# A nanobody against the ribonuclease VapC

The surface our nanobody covers runs across two helices of its target, the ribonuclease VapC from Alphaproteobacteria, and onto neighbouring loops and strands. Structures and binding changes alike come from computer prediction, with nothing measured. Residues are numbered sequentially along each chain, without an antibody numbering scheme.

Target: MIIVDTNVLSELMRSEPSPRVRTRVDRQRSEQLWTTSITAMELYQGVARLGDSERKNRLIAAIYTMLNEDFAQRIASFDLEAALATASVAAERLKIGRPIEIRDTQIAGIAFSRNASIATRNVRHFSGLPIELINPWDFTGG

Starting nanobody: DVQLQESGGGLVQAGGSLRLSCAASGSVNDFDIMGWWRQAPGKEREFVARIKNERDKKLADSVKGRFTISIDSAENTLALQMNRLKPEDTAVYYCFAYNFNFYWGQGTQVTVSS

This is the structural model for those sequences.
């Protein structure tokens, strides 16, 4: 189980995504690729802040397609187990003097509680946590 | 207070096997997640393997097919069976456990000679 974070999904939604990122993600079995309700919230929040336009409508449709087709039934909820893990992650990061933003902390909590890895560009946001990190931008084809 | 103690490290020739064990001061079944991380000289600590609920196992791609993680309930230990060892596996191996708090062992040295 690999949780794809917001920056990886945003890259994949571009008209010309990085070939490295696309190839790394395409090598995974689709049932192994998950995202989170936190990422869904972040994507919709970003679009909700735009003024009414055709661009906004296209982005809403793209997000809807990605979440309901590409990640159908593979969106991890921020449930009680994830909330407890999030509290533990937040406390651990504070102890080592490396606090992280609450939404990244919640993604880490979901990933940890589900025994999942995180695919992210921002590996430094999660470093030092007992969570396997995958940076798709570092993929070398091998 | 929870204490984790690794054992089973040592020097082995390439292609050899080692079995690491991690004993907890309580029961290994008191933890939701346990696992193994390793750190080679001059590198960051990296993921090796984790186990949740005795059945949900994950291994790093670099060790998949060579290493096996398990709970040994009879010995009350977390185990890492390491087969077909390579010089690249040389590191300090750390036991990890979670039950709302994070716990780390002090590490055991594994050295794989060519």
């Amino acid at each position: 189980m690999i949780i794809v974070d917001t920056n990886v999904l945003s890259e994949l939604m571009r008209s010309e995504p990085s070939p490295r990122v696309r190839t790394r993600v395409d090598r995974q079995r689709s049932e192994q690729l998950w995202t989170t309700s936190i990422t869904a919230m972040e994507l919709y929040q970003g679009v909700a802040r735009l003024g009414d336009s055709e661009r906004k409508n296209r982005l809403i449709a793209a997000i809807y397609t990605m979440l309901n087709e590409d990640f159908a039934q593979r969106i991890a909820s921020f449930d009680l187990e994830a909330a407890l893990a999030t509290a533990s992650v937040a406390a651990e990061r504070l102890k080592i003097g490396r606090p992280i933003e609450i939404r990244d902390t919640q993604i880490a909590g979901i990933a940890f509680s589900r025994n999942a890895s995180i695919a992210t560009r921002n590996v430094r946001h999660f470093s030092g946590l007992p969570i396997e990190l995958i940076n798709p931008w570092d993929f070398t084809g091998g | 207070d929870v204490q984790l103690q690794e054992s089973g490290g040592g020097l082995v020739q390439a292609g050899g096997s080692l079995r690491l064990s991690c004993a907890a001061s309580g029961s290994v079944n008191d933890f939701d997640i346990m696992g193994w991380w390793r750190q080679a000289p001059g590198k960051e600590r990296e993921f090796v393997a984790r186990i949740k609920n005795e059945r949900d196992k994950k291994l790093a791609d670099s060790v998949k097919g060579r290493f096996t993680i398990s709970i040994d309930s009879a010995e009350n230990t977390l185990a890492l069976q390491m087969n077909r060892l390579k010089p690249e596996d040389t590191a300090v191996y750390y036991c990890f456990a979670y039950n709302f708090n994070f716990y780390w062992g002090q590490g055991t040295q594994v050295t794989v000679s060519s």

The binder's CDR3 lies against the target's S88, F112 and P130, its CDR2 meets the target's N115 and E81, and its framework covers the target's L129 to E132. We compare each design with the parent, the best sequence so far.

## 1. F96Y/F102Y

We begin in the binder's CDR3, where F96 and F102 both rest against the target's F112 and P130, and F102 also reaches S88, V89 and E92. Predicted binding is much weaker. The model finds no reliable placement for the nanobody. Burying hydroxyls on this largely nonpolar patch may be costly, though either ring could be responsible.

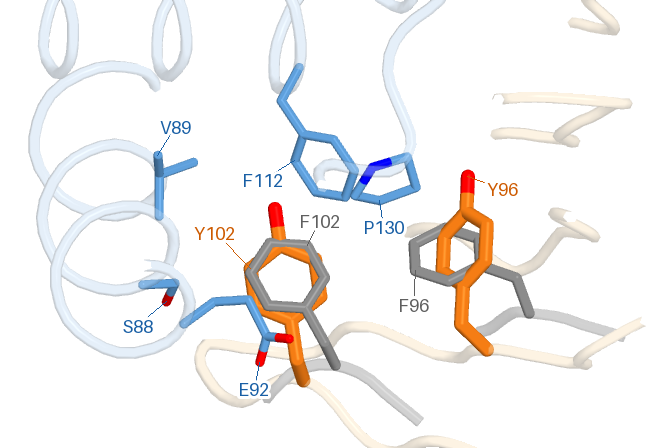
F96Y/F102Y near the target's S88, V89, E92, F112 and P130, with old side chains gray, new ones orange and target residues blue. Throughout, dashed lines are the polar contacts of just the one model drawn; only those that persist from model to model count as bonds in the text.

## 2. D56E/F100N

The binder's D56, in CDR2, hydrogen bonds to the target's N115. F100, in CDR3, touches the target's L84 and A87 and bonds to S88 through its own backbone. This pair is predicted to strengthen binding and becomes the parent. E56 has no lasting contact, and N100 keeps only the backbone bond. The lost contacts do not explain the gain, but the ring at 100 appears dispensable.

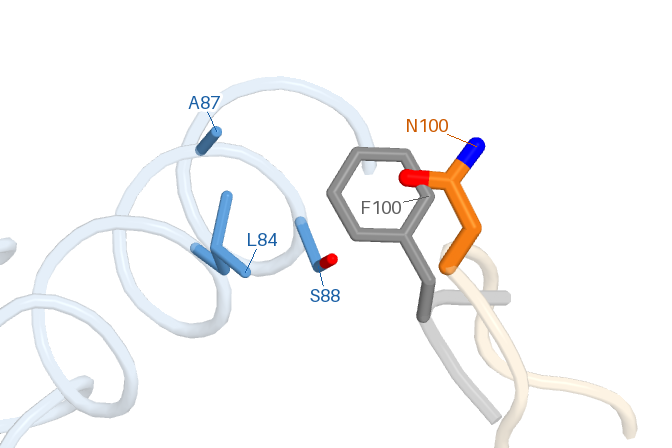
F100N beside the target's L84, A87 and S88.

## 3. K58R/F96L

In CDR2, the binder's K58 bonds to the backbone of the target's N115, while F96 touches F112 and P130. Predicted binding weakens. R58 keeps the bond and reaches the target's M1, but L96 touches only P130, and the binder's Y98 loses its bond to the target's S88. Leucine may be too small to span the patch, although arginine could share the blame.

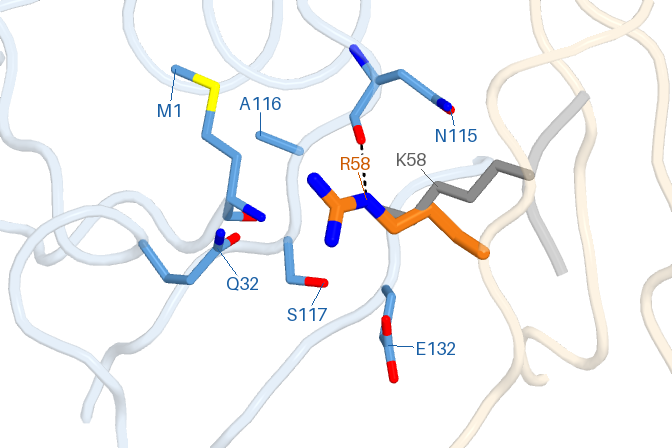
K58R among the target's M1, N115, A116, S117 and E132.

## 4. I33V/F102Y

Here we shorten the binder's I33, a CDR1 residue touching the target's F112, and again add a hydroxyl to F102 over S88, V89 and E92. The substitutions are predicted to weaken binding greatly. No trustworthy complex emerges. F102Y is shared with design 1, which makes it the likelier cause.

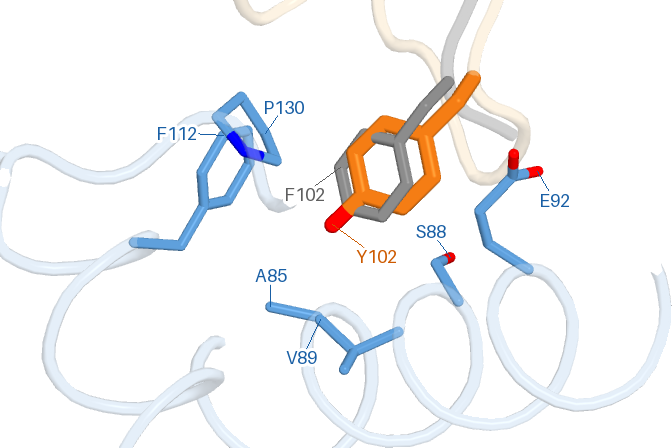
F102Y with the target's S88, V89, E92, F112 and P130.

## 5. Y98T/F102T

The binder's Y98, in CDR3, hydrogen bonds to the target's S88 and leans on F112, both of which F102 also touches. With two threonines, predicted binding is far weaker. The docking becomes uncertain, plausibly because short side chains cannot cover the area of two rings.

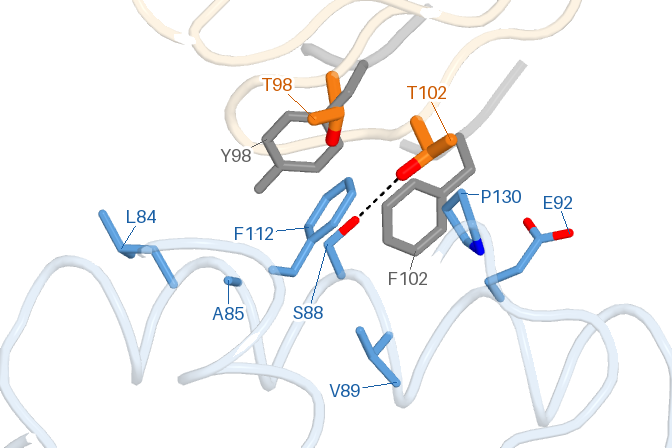
Y98T/F102T facing the target's L84, S88, V89, F112 and P130.

## 6. R50E/F102Q

R50, in the binder's CDR2, bonds to the target's N115 and the backbone of F112, while F102 lies against the side of the helix carrying S88. The result is a large drop in predicted binding. There is no dependable structure to inspect. Glutamate cannot donate arginine's hydrogen bonds, and glutamine puts a polar group on a greasy surface, so either could hurt.

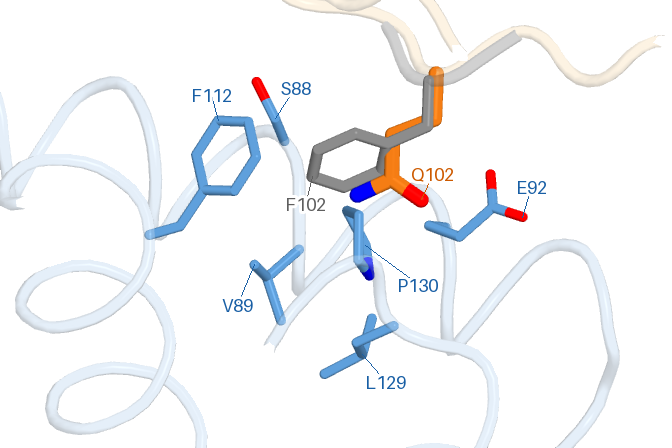
F102Q, laid onto the parent's pose, near the target's S88, V89, E92, F112 and P130.

## 7. K58R/Y98W

We return to the binder's K58, at the target's N115, and enlarge Y98, at S88 and F112. Predicted binding is weaker. W98 keeps a bond to S88 and adds the target's L84 and A85, but the binder's F102 loses E92, and R58 leaves N115 for the backbone of M1. The bigger ring may crowd its neighbour, or the trouble may be arginine, as design 3 also allows.

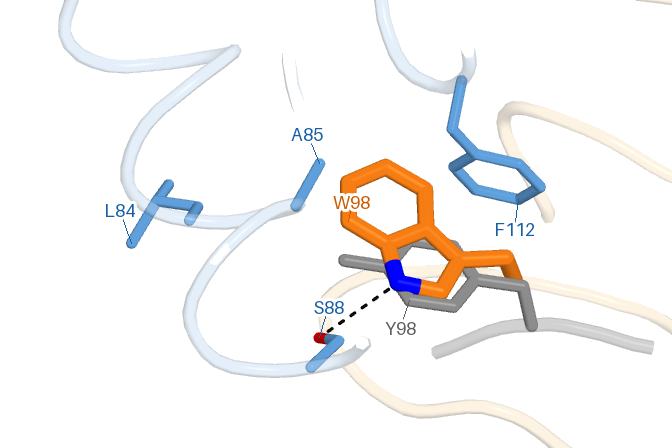
Y98W against the target's L84, A85, S88 and F112.

## 8. R50K/F102I

These substitutions preserve the charge of the binder's R50, bonded to the target's F112 and N115, and the hydrophobicity of F102, spread from S88 to P130. They are predicted to weaken binding substantially. K50 loses the F112 backbone bond, I102 misses V89, and the binder's Y98 no longer bonds to S88. A new bond from the binder's W104 to the target's E92 does not compensate. Ring shape may matter at 102, beyond simple greasiness.

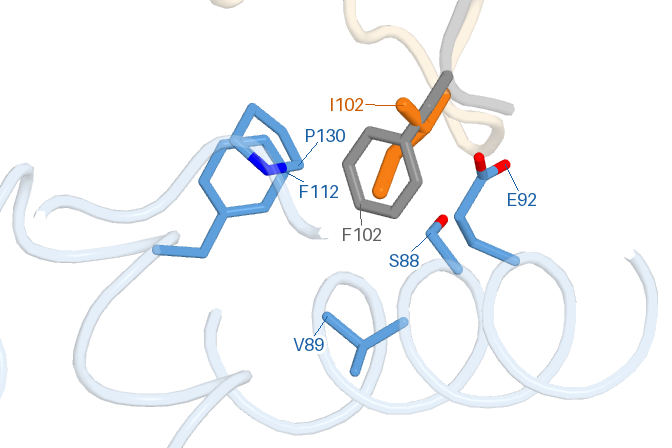
F102I with the target's S88, V89, E92, F112 and P130.

## 9. F96Q/F102K

Both binder rings that share the target's F112 and P130 now become flexible, polar side chains. Predicted binding falls sharply. The model cannot settle on a complex. Lysine could in principle pair with the target's E92, but losing the nonpolar cover probably outweighs any such attraction.

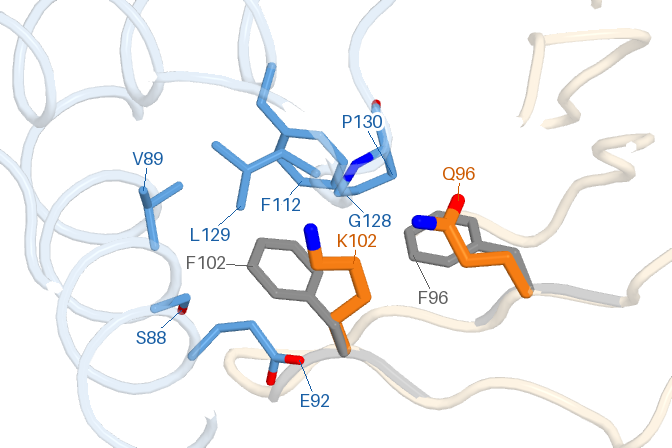
F96Q/F102K, laid onto the parent's pose, around the target's E92, F112, L129 and P130.

## 10. I33V/K58N

The binder's I33 touches the target's F112, and K58 bonds to the backbone of N115. Predicted binding is stronger, and we carry both substitutions forward. V33 still reaches F112, while N58 bonds to N115 itself. A short amide may suit this polar edge better than a long cation, though we cannot divide the credit. Valine's presence here also points further toward F102Y as the problem in design 4.

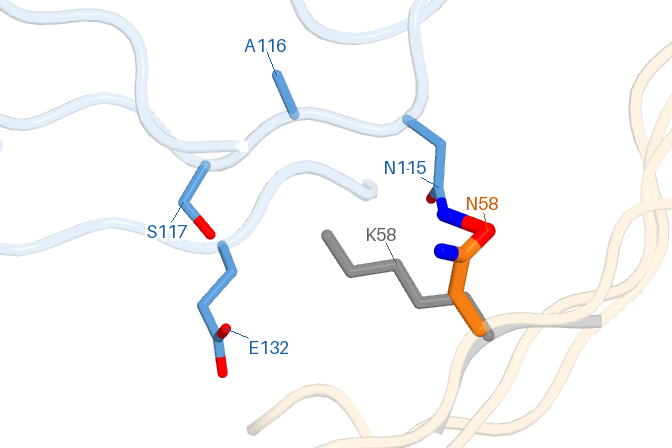
K58N beside the target's N115, A116, S117 and E132.

## 11. N58S/F96Y

Next we shorten the binder's N58, bonded to the target's N115, and add a hydroxyl to F96, over F112 and P130. This is predicted to weaken binding. S58 only grazes N115 and E132, and Y96 loses F112. The nanobody shifts, with its W37 moving from the target's I131 toward G128 and L129. Serine may be too short, or the hydroxyl may displace the ring.

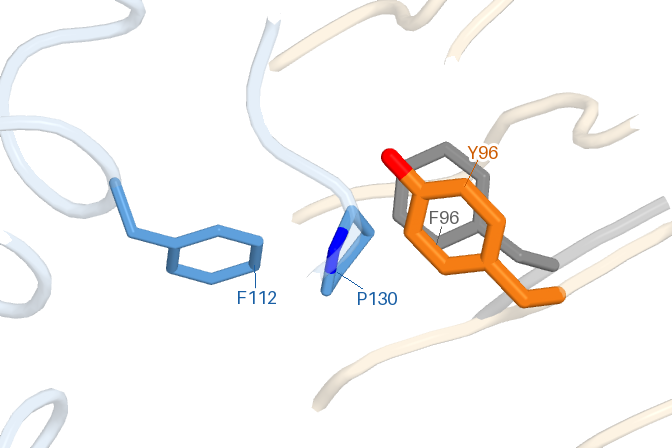
F96Y next to the target's F112 and P130.

## 12. R50H/E56D

The binder's R50 bonds to the target's F112 backbone and N115, whereas E56 has no consistent partner. Predicted binding strengthens, giving us a new parent. H50 trades those bonds for contact with the target's P130, and the restored D56 bonds to N115 through its backbone. The binder's N58 now bonds to the target's S117 and the backbone of N115. Perhaps the compact histidine lets CDR2 settle differently, but aspartate may contribute too.

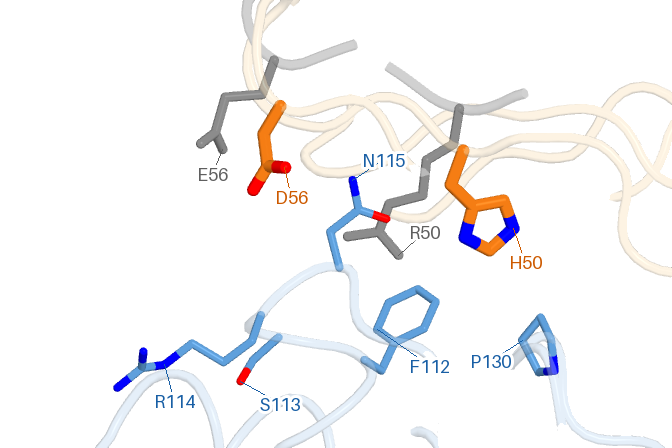
R50H/E56D near the target's F112, S113, R114, N115 and P130.

## 13. Y98V/F102I

The binder's Y98 and F102, both against the target's S88 and F112, become branched aliphatic residues. Much weaker binding is predicted. The nanobody has no convincing position, again suggesting that hydrophobicity alone cannot replace these rings. Valine also lacks a group to bond with S88.

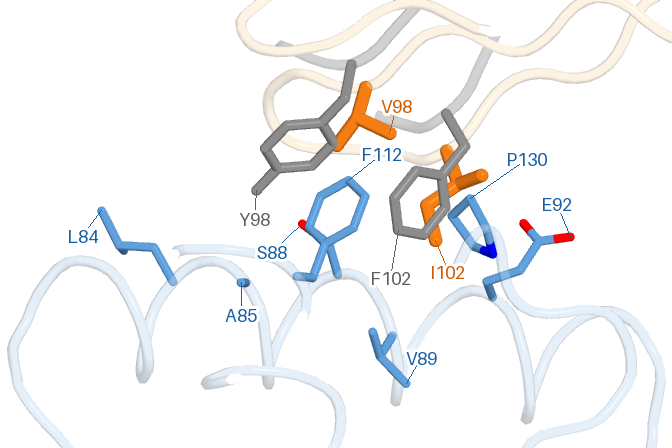
Y98V/F102I facing the target's L84, S88, V89, F112 and P130.

## 14. Y98A/F102S

We cut the same two binder side chains shorter still, removing the rings that meet the target's S88 and F112. The pair is predicted to weaken binding severely. No credible arrangement appears, presumably because so little remains to fill the interface.

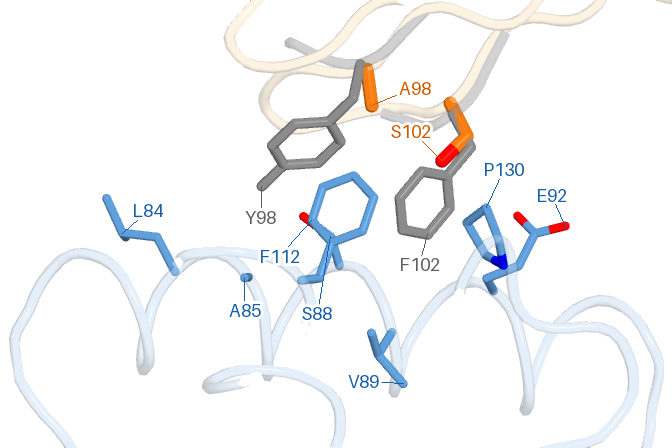
Y98A/F102S, laid onto the parent's pose, near the target's S88, V89, F112 and P130.

## 15. D56L/N58F

The binder's D56 and N58 both bond to the target's N115, and N58 also to S117. With hydrophobic replacements, predicted binding is essentially unchanged, so the parent stays. L56 makes no persistent contact, F58 rests against N115, and the binder's H50 turns from P130 to bond with N115. The salt bridge from the binder's D61 to the target's R24 disappears. This edge seems able to exchange one set of contacts for another.

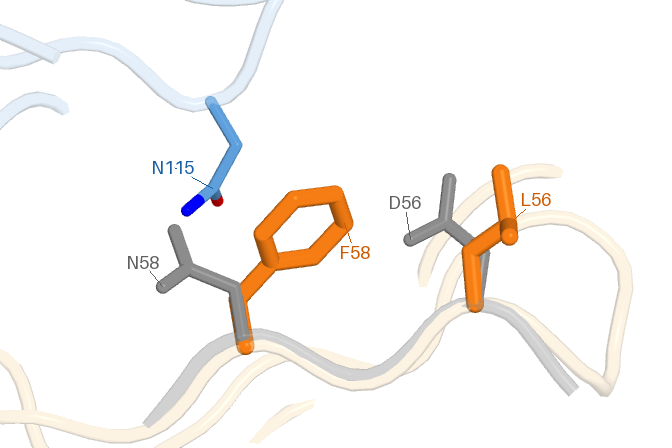
D56L/N58F at the target's N115, with the parent laid onto the new pose.

## 16. F96Y/Y98D

The binder's F96 covers the target's F112 and P130, and Y98 covers F112 and S88. Predicted binding is far weaker. The model offers no reliable complex. Since tyrosine at 96 still allows docking in design 11, replacing the ring at 98 with a charge is probably the larger cost.

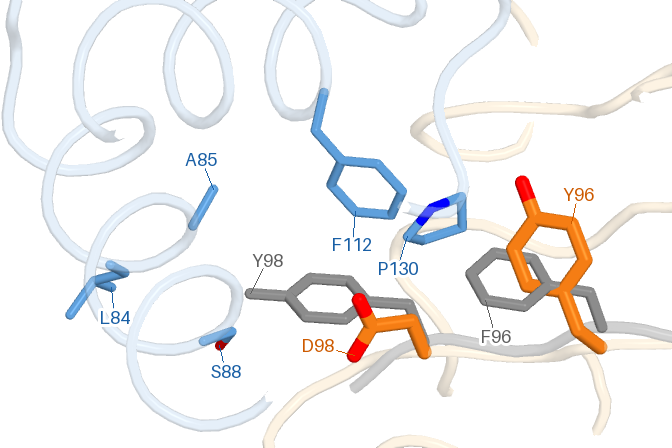
F96Y/Y98D, laid onto the parent's pose, near the target's L84, S88, F112 and P130.

## What this target wants

The best sequence is design 12, carrying I33V/R50H/K58N/F100N, with a confidently modelled interface and much stronger predicted binding than the start.

Final nanobody: DVQLQESGGGLVQAGGSLRLSCAASGSVNDFDVMGWWRQAPGKEREFVAHIKNERDKNLADSVKGRFTISIDSAENTLALQMNRLKPEDTAVYYCFAYNNNFYWGQGTQVTVSS

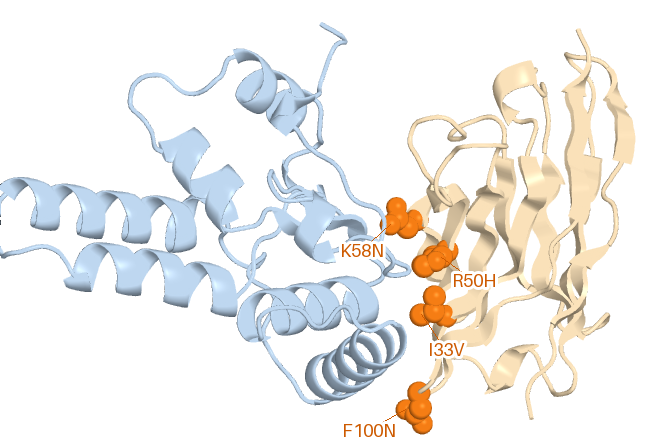
The final complex, with the target pale blue, the binder pale orange and side chains that differ from the start as orange spheres.

The predictions favor an aromatic centre: the binder's F96 and F102 over the target's F112 and P130, with Y98 bonding to S88. Every design that alters F102 has far weaker predicted binding, although none alters it alone. Around that centre, the binder's V33 suffices against F112, framework W37 and F47 cover the target's P130 to E132, and position 100 can bond to S88 through its backbone without a ring.

At the more forgiving edge, the predictions favor compact binder residues, H50, D56 and N58, around the target's P130, N115 and S117. The binder's K52 and D61 form salt bridges to the target's E81 and R24, though neither is tested by substitution. They argue against shrinking the central rings, adding hydroxyls or charges to them, and, less firmly, tryptophan at 98 or arginine at 58.